Reading a nanobody interface on the ribonuclease P protein, one edit at a time

Our target is the protein component of bacterial ribonuclease P, from Pseudomonadota, which helps the enzyme's RNA trim the leading end off precursor tRNAs. The site we look at poses a mixed chemical problem. Greasy residues, Pro50, Leu92, Leu94, Met127, Leu128 and Pro129, lie among basic ones such as Lys34, Arg37 and Arg122, and acidic ones such as Glu54, Asp91 and Asp126. A binder has to cover the grease and still satisfy the charges. Please keep in mind that the structures and the binding effects I describe are all computed; none has been measured.

The target chain reads: MPGPAADAQTGHRPQGFPIRLRLTRAADFEAVFKQGRRSADRLFTVLYRPSGFEHSRLGMTTSAKRLRTAVARNRVRRQVRESFRQGGIRDLGLDIVVLVRETAATATNADIRSSLAGHWRRLQRDMLPQS

The binder is a nanobody, and this is our first reference: EVQLLESGGGLVQPGGSLRLSCAASGRTDDIYSIGWFRQAPGKGREFVATILWSNGNAYYGDSVKGRFTISRDNSKNTAYLQMNSLRAEDTAVYYCAARSESKWRDSPPGKYDYWGQGTQVTVSS

The two are predicted to dock like this:
Amino acid sequence: MPGPAADAQTGHRPQGFPIRLRLTRAADFEAVFKQGRRSADRLFTVLYRPSGFEHSRLGMTTSAKRLRTAVARNRVRRQVRESFRQGGIRDLGLDIVVLVRETAATATNADIRSSLAGHWRRLQRDMLPQS
Amino acid sequence: EVQLLESGGGLVQPGGSLRLSCAASGRTDDIYSIGWFRQAPGKGREFVATILWSNGNAYYGDSVKGRFTISRDNSKNTAYLQMNSLRAEDTAVYYCAARSESKWRDSPPGKYDYWGQGTQVTVSS
Repeated sequence: MPGPAADAQTGHRPQGFPIRLRLTRAADFEAVFKQGRRSADRLFTVLYRPSGFEHSRLGMTTSAKRLRTAVARNRVRRQVRESFRQGGIRDLGLDIVVLVRETAATATNADIRSSLAGHWRRLQRDMLPQS
Repeated sequence: EVQLLESGGGLVQPGGSLRLSCAASGRTDDIYSIGWFRQAPGKGREFVATILWSNGNAYYGDSVKGRFTISRDNSKNTAYLQMNSLRAEDTAVYYCAARSESKWRDSPPGKYDYWGQGTQVTVSS
């Protein structure tokens, strides 16, 4: 998506999500789209690349086409931010963009948490060697 | 591109210590992480430890936790592996390896892009 600045603007700053953890610039989103690796499941596609910083940063894309109500969008955004904070990936120094798929609108919070935890585990396996 | 040169291997008694060094040169601004791997005779290559270059966070294989410490000195572009409480089963060729930021898209997941030649560590009475 060539307009990731709009997604940075939708990355609201609810409680405990400071700006240094947010991917906000269009150029940074574009770098992730062009150079990132991909982890995908039914609910989310997660793109990621090294950030060059000491910490990871999170960007998200949601749309009214995929998530028809503001309540649905806000619920999913909150779950994604909370999972990012708790998922053990903040110290990997990655720029991460979460693409929210339409199926997330009807998924339970437990399904969303399980999906995101799986994505974070896959990112960890990529970044930290296992053999 | 990045070049890696290991040093510090040798013969040591059980319970002893050694410190390995991995000096990086070339495009060292391209390093995401440096890790150590080892390969004992007749065995596959085993992950030992890795350190993230930007923040110094370290991660260890289960067999070495509590005994080995990885560290870095960015001013010398060098990573170190301090090996304490050495055991016979730590005998192996130890390799340092680096993950590249610029090769990110083109490398397979989990693959290290640059490798040193290896240094022998032998733990024997």

Both chains are numbered sequentially as shown, not by an antibody scheme. In the starting model, the CDR3 loop does much of the work. Binder Trp104 lies across target Arg37, Tyr48, Arg49, Pro50, Asp126 and Met127, while binder Arg99 forms a salt bridge with target Asp126. From CDR1, binder Tyr32 covers target Pro50 and Met127, and from CDR2, binder Leu52 meets target Leu92.

The first mutant carries two edits, L52N in CDR2 and G110K in CDR3. Flagging L52N with G110K: probably much looser than the reference. Leu52 had rested against target Leu92, and the backbone of Gly110 had hydrogen-bonded to target Asp126. With both edits in place, the model finds no placement it can trust. Trading a greasy side chain for a polar one beside Leu92 may contribute, but the edits came together and the blame cannot be divided. The reference stays as it was.

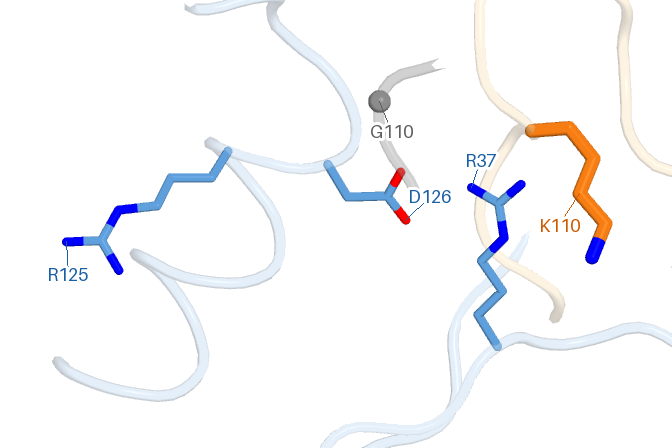
G110K laid onto the earlier design's pose, near target Arg37, Arg125 and Asp126, with the old side chain in gray, the new one in orange and the target in blue. Each close-up shows one of several predicted models, with close polar atoms joined by dashes; the discussion ignores those that don't recur across predictions.

Next comes S54W, in CDR2. After S54W, the binder is predicted to hold on to the target more loosely than the reference does. The serine side chain had hydrogen-bonded to the backbone of target Phe53. The tryptophan makes no such bond and only grazes target Glu54. Perhaps so large a side chain simply fits poorly here. We keep Ser54.

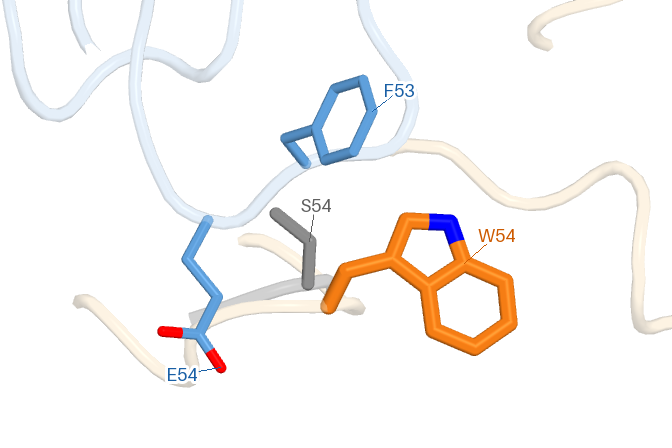
S54W in close-up, with target Phe53 and Glu54.

The next mutant has P108D, in CDR3. Introducing P108D into the binder is predicted to lower its affinity for the target sharply. In the reference, the backbone of Pro108 hydrogen-bonds to target Arg37; in the mutant, no reliable pose emerges. On charge alone, an aspartate near an arginine ought to be welcome, so the contacts do not explain this result. Proline stays in the reference.

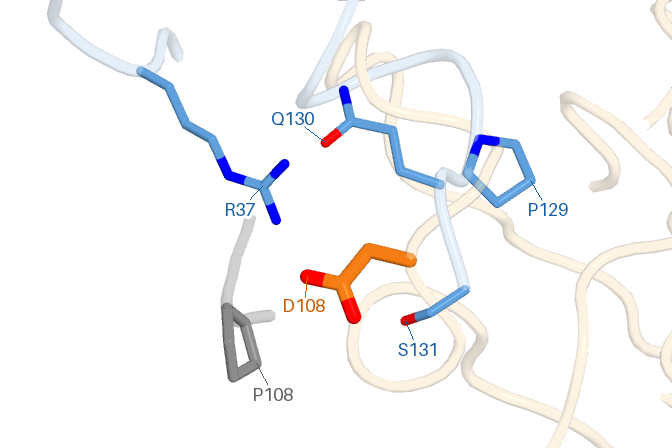
P108D laid onto the earlier design's pose, with target Arg37, Pro129, Gln130 and Ser131.

We stay in CDR3 for R105I. The binder is changed by R105I, and what follows for binding is a predicted impairment. The arginine side chain had hydrogen-bonded to the backbone of target Lys34 and lain against both Lys34 and Gln35. Isoleucine keeps only the contact with Gln35. A likely reason is that its side chain cannot hydrogen-bond at all. Arg105 remains.

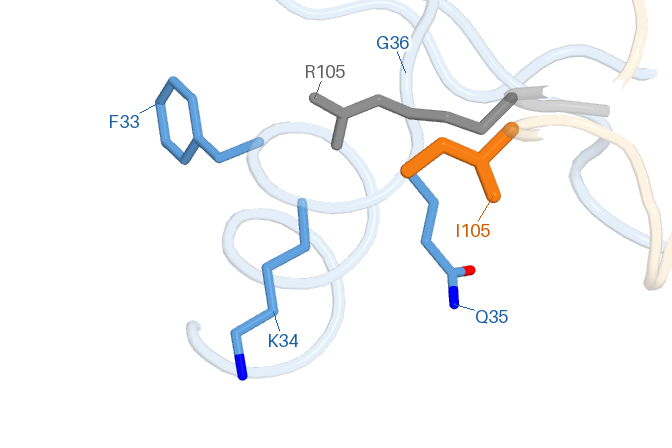
R105I in close-up, with target Phe33, Lys34, Gln35 and Gly36.

Also in CDR3, we try E101K. Flagging E101K: probably tighter than the reference. Yet the contact barely changes on paper, because glutamate and lysine both lean on target Pro50. Elsewhere, binder Pro109 even loses its contact with target Asp126. The charge at position 101 has been reversed, but the listed contacts do not show why that should help. The mutant becomes the new reference, so Lys101 is carried forward.

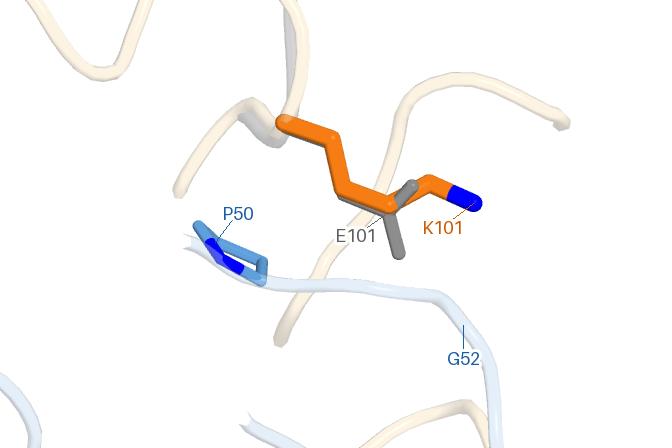
E101K in close-up, with target Pro50 and Gly52.

Back to position 110 in CDR3, now with G110D alone. After G110D, the binder is predicted to hold on to the target about as tightly as the reference does. The backbone hydrogen bond from position 110 to target Asp126 disappears, and the new aspartate finds no lasting partner. Meanwhile, binder Tyr32 and Trp104 both reach target Leu94, and binder Asn57 hydrogen-bonds to the backbone of target Asp91. Trp104 also gives up Asp126, and Pro108 its bond to Arg37. These gains and losses may roughly cancel. Glycine is kept.

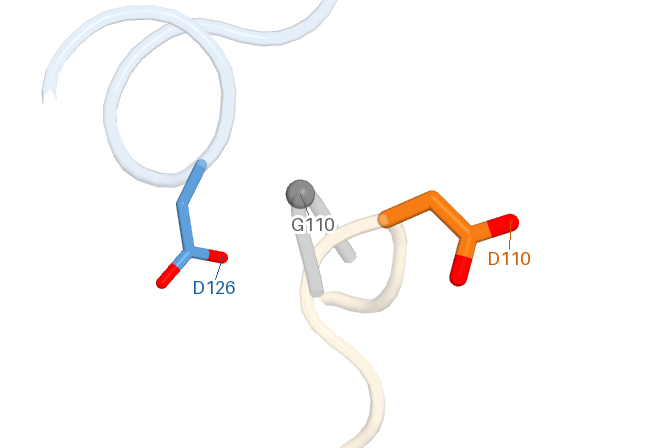
G110D in close-up, with target Asp126.

At the same position, we try G110N. Introducing G110N into the binder is predicted to keep its affinity for the target. Here the backbone of residue 110 still hydrogen-bonds to target Asp126, now to its backbone as well, and the asparagine touches target Pro129. Binder Asn57 also bonds to the backbone of Asp91. None of this registers as a gain, perhaps because a polar side chain earns little against a proline. The reference is unchanged.

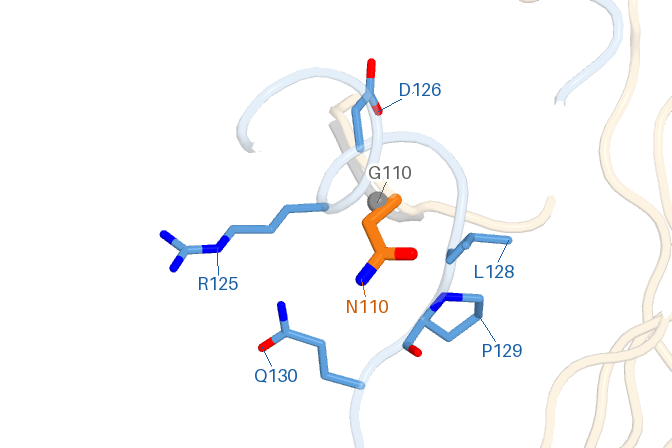
G110N in close-up, with target Arg125, Asp126, Leu128, Pro129 and Gln130.

We return to CDR2 for S54G. The binder is changed by S54G, and what follows for binding is, by prediction, no net effect. Serine had touched target Gly52 and hydrogen-bonded to the backbone of Phe53. Glycine, with no side chain to offer, does little more than brush Gly52 and Glu54. So the serine's bond seems dispensable, which suggests that size, more than the lost bond, is what counted against tryptophan here. Ser54 stays.

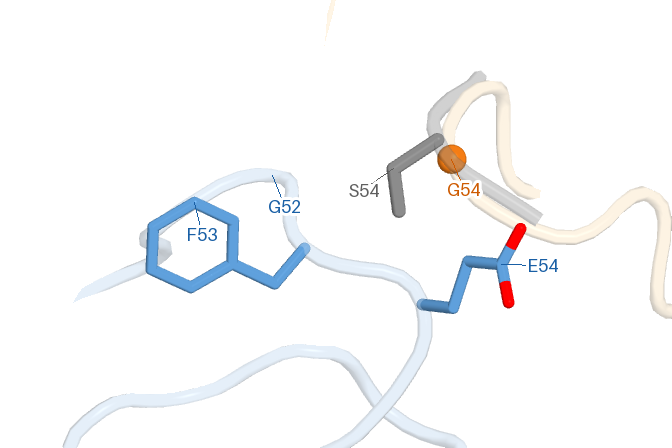
S54G in close-up, with target Gly52, Phe53 and Glu54.

Now W104D, in the middle of CDR3. Flagging W104D: probably much looser than the reference. The tryptophan had spread over target Arg37, Tyr48, Arg49, Pro50, Asp126 and Met127, with its side chain hydrogen-bonding to the backbone of Tyr48 and its own backbone to Arg37. With aspartate, the model offers no pose worth trusting. A small, charged side chain presumably cannot replace that broad aromatic surface. Trp104 is retained.

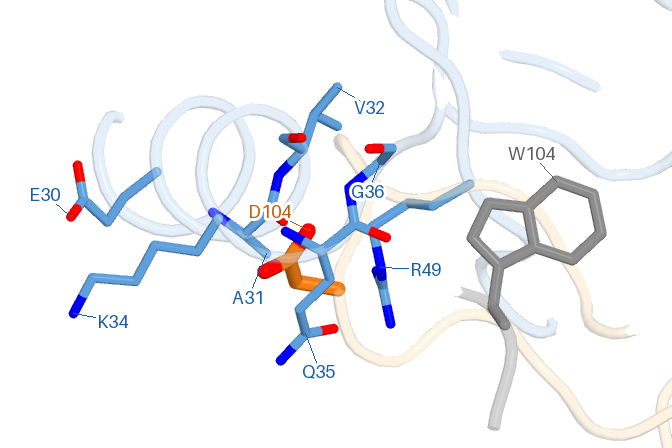
W104D laid onto the earlier design's pose, with target Glu30, Ala31, Val32, Lys34, Gln35, Gly36 and Arg49.

The next mutant carries two edits, N57K in CDR2 and P109D in CDR3. After N57K and P109D, the binder is predicted to hold on to the target more tightly than the reference does. Asn57 had hardly met target Asp91; Lys57 forms a salt bridge with it and also touches Leu92. Pro109 had made only slight contact with Arg37 and Asp126; Asp109 pairs with Arg37 and Arg122, though it sits close to Asp126, a like charge. Around them, binder Tyr32 reaches Leu94, Phe47 reaches Leu128 and Tyr59 reaches Met127, while Trp104 lets go of Asp126 and Met127. Opposite charges meeting may explain the gain, but this mutant cannot tell us which edit matters more. Both go into the new reference.

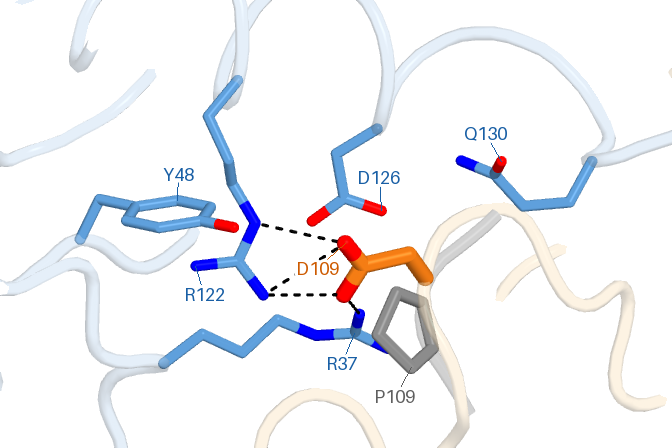
P109D in close-up, with target Arg37, Tyr48, Arg122, Asp126 and Gln130.

Then S100G, in CDR3. Introducing S100G into the binder is predicted to keep its affinity for the target. Neither the serine nor the glycine has any lasting contact with the target, so a flat result is what we might expect. Ser100 stays in place.

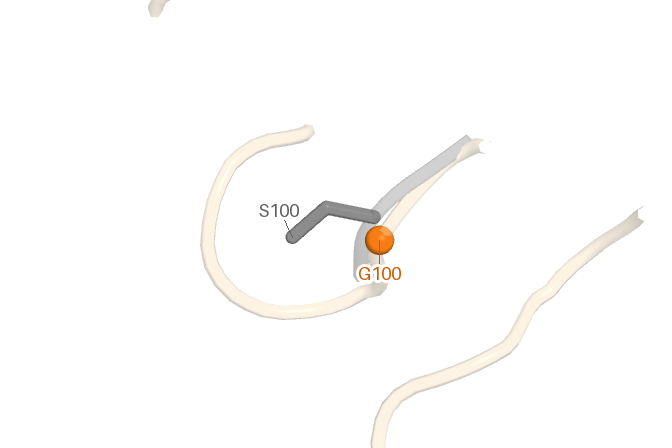
S100G in close-up, where no target residue is close enough to be drawn.

In CDR1, we try Y32S. The binder is changed by Y32S, and what follows for binding is a predicted impairment, a large one. The tyrosine had covered target Pro50, Leu94 and Met127, and its side chain had hydrogen-bonded to the backbone of Leu92. Serine keeps only Pro50. Nearby, Lys57 loses Leu92, Tyr59 loses Met127 and Lys101 loses Pro50, while Ser54 gains Gly52 and Trp104 regains Met127. A small polar side chain probably cannot cover this greasy patch. Tyr32 stays for now.

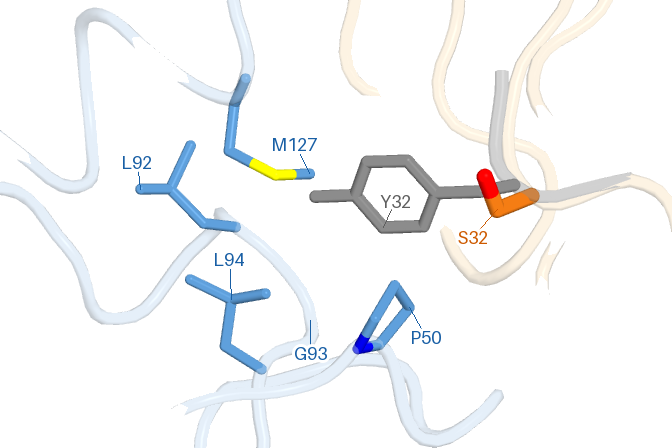
Y32S in close-up, with target Pro50, Leu92, Gly93, Leu94 and Met127.

The same position gives us Y32F. Flagging Y32F: probably tighter than the reference. Phenylalanine keeps Pro50, Leu94 and Met127 and gives up only the hydrogen bond to the backbone of Leu92. The likely reason is that a purely greasy ring suits these neighbors better than one carrying a polar hydroxyl. Phe32 enters the reference.

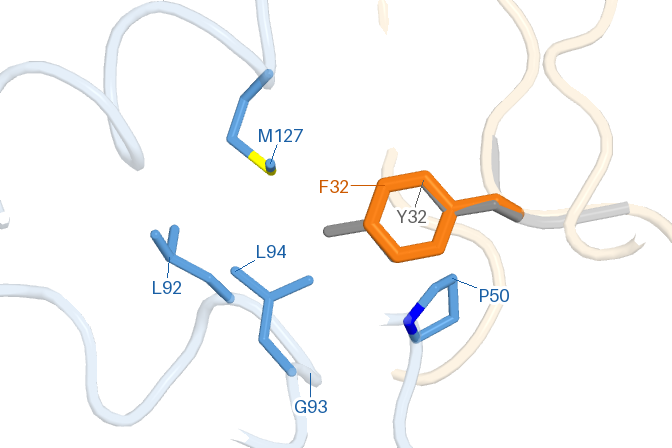
Y32F in close-up, with target Pro50, Leu92, Gly93, Leu94 and Met127.

From that new reference, we make F32H. After F32H, the binder is predicted to hold on to the target more loosely than the reference does. Histidine still meets Pro50 but loses Leu94 and Met127. Trp104 picks up Asp126 and Met127, and Asp109 loses its packing against Asp126. Histidine is aromatic too, but more polar, which probably suits this patch less well. Phe32 is kept.

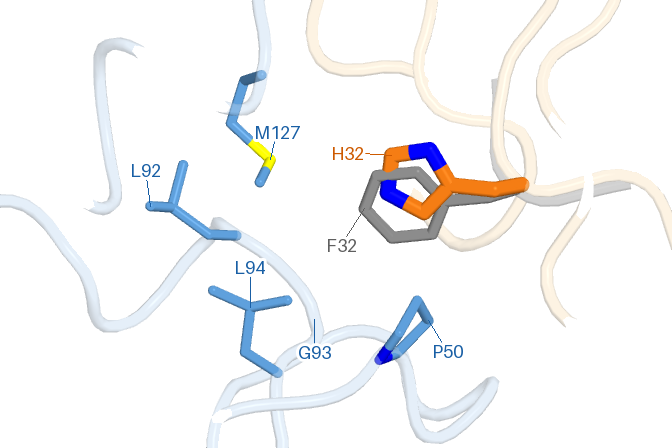
F32H in close-up, with target Pro50, Leu92, Gly93, Leu94 and Met127.

Position 108 in CDR3 comes up again, with P108T. Introducing P108T into the binder is predicted to keep its affinity for the target. The hydrogen bond to target Arg37 comes from the binder's backbone, and it survives the change. Proline itself therefore seems not to be essential. The reference keeps it all the same.

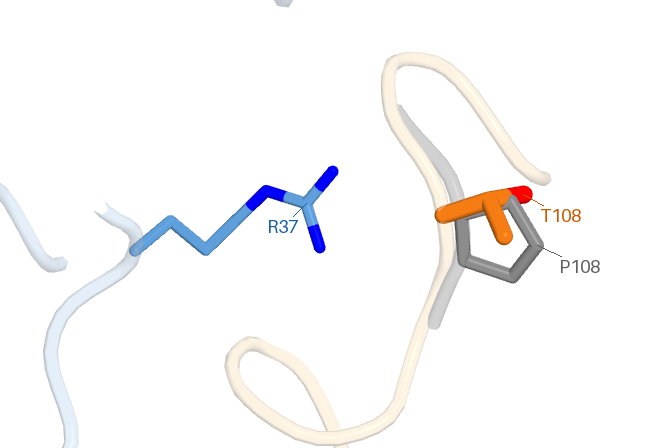
P108T in close-up, with target Arg37.

Finally, D109T, also in CDR3. The binder is changed by D109T, and what follows for binding is, by prediction, no net effect. Aspartate had paired with Arg37 and Arg122 while sitting near the like charge of Asp126. Threonine gives up those salt bridges but hydrogen-bonds to Arg37, and it still rests against Asp126 and Gln130. Losing the attraction may be offset by losing the repulsion. Asp109 remains.

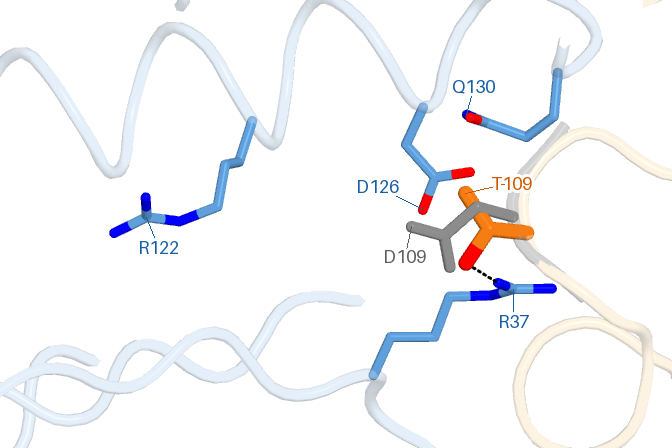
D109T in close-up, with target Arg37, Arg122, Asp126 and Gln130.

The overall best is therefore the reference with Y32F, N57K, E101K and P109D, predicted to bind far better than the starting design: EVQLLESGGGLVQPGGSLRLSCAASGRTDDIFSIGWFRQAPGKGREFVATILWSNGKAYYGDSVKGRFTISRDNSKNTAYLQMNSLRAEDTAVYYCAARSKSKWRDSPDGKYDYWGQGTQVTVSS

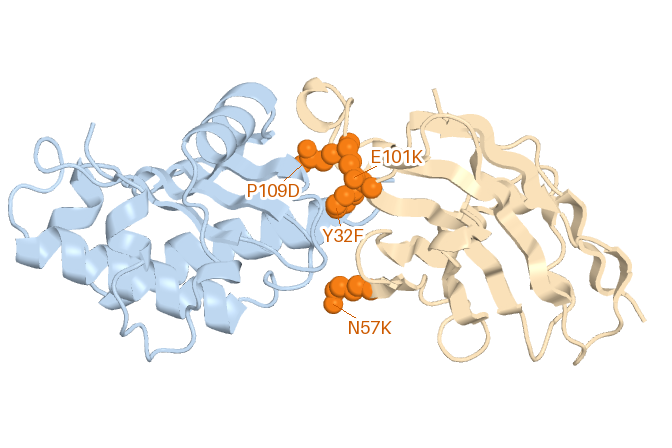
The whole final complex, with the target in pale blue, the binder in pale orange, and the side chains that differ from the start as orange spheres.

So what does this target want from a binder? The predictions favor a greasy aromatic ring at position 32, over Pro50, Leu94 and Met127. Phenylalanine does better than tyrosine, histidine falls short of phenylalanine, and serine costs a great deal. They favor keeping tryptophan at 104, where aspartate fails badly, and arginine at 105, where the side chain can hydrogen-bond to the backbone of Lys34.

Near Asp91, a lysine at 57 looks sensible, but it was tested only together with P109D, so its own share is unknown. Position 109 accepts aspartate or threonine equally well, so its salt bridges do not appear essential. Lysine is preferred to glutamate at 101, for reasons the contacts leave open.

Position 54 is best kept small: serine and glycine are equivalent, and tryptophan is worse. At 108, proline or threonine will do, but aspartate is to be avoided. At 110, glycine, asparagine and aspartate come out alike. Lysine there was tried only alongside L52N, and that pair is one to avoid, though neither edit can be blamed alone. Arg99, facing Asp126, and Asn55, bonded to the backbone of Glu54 and Asp91, look useful in the model, but no edit has tested them.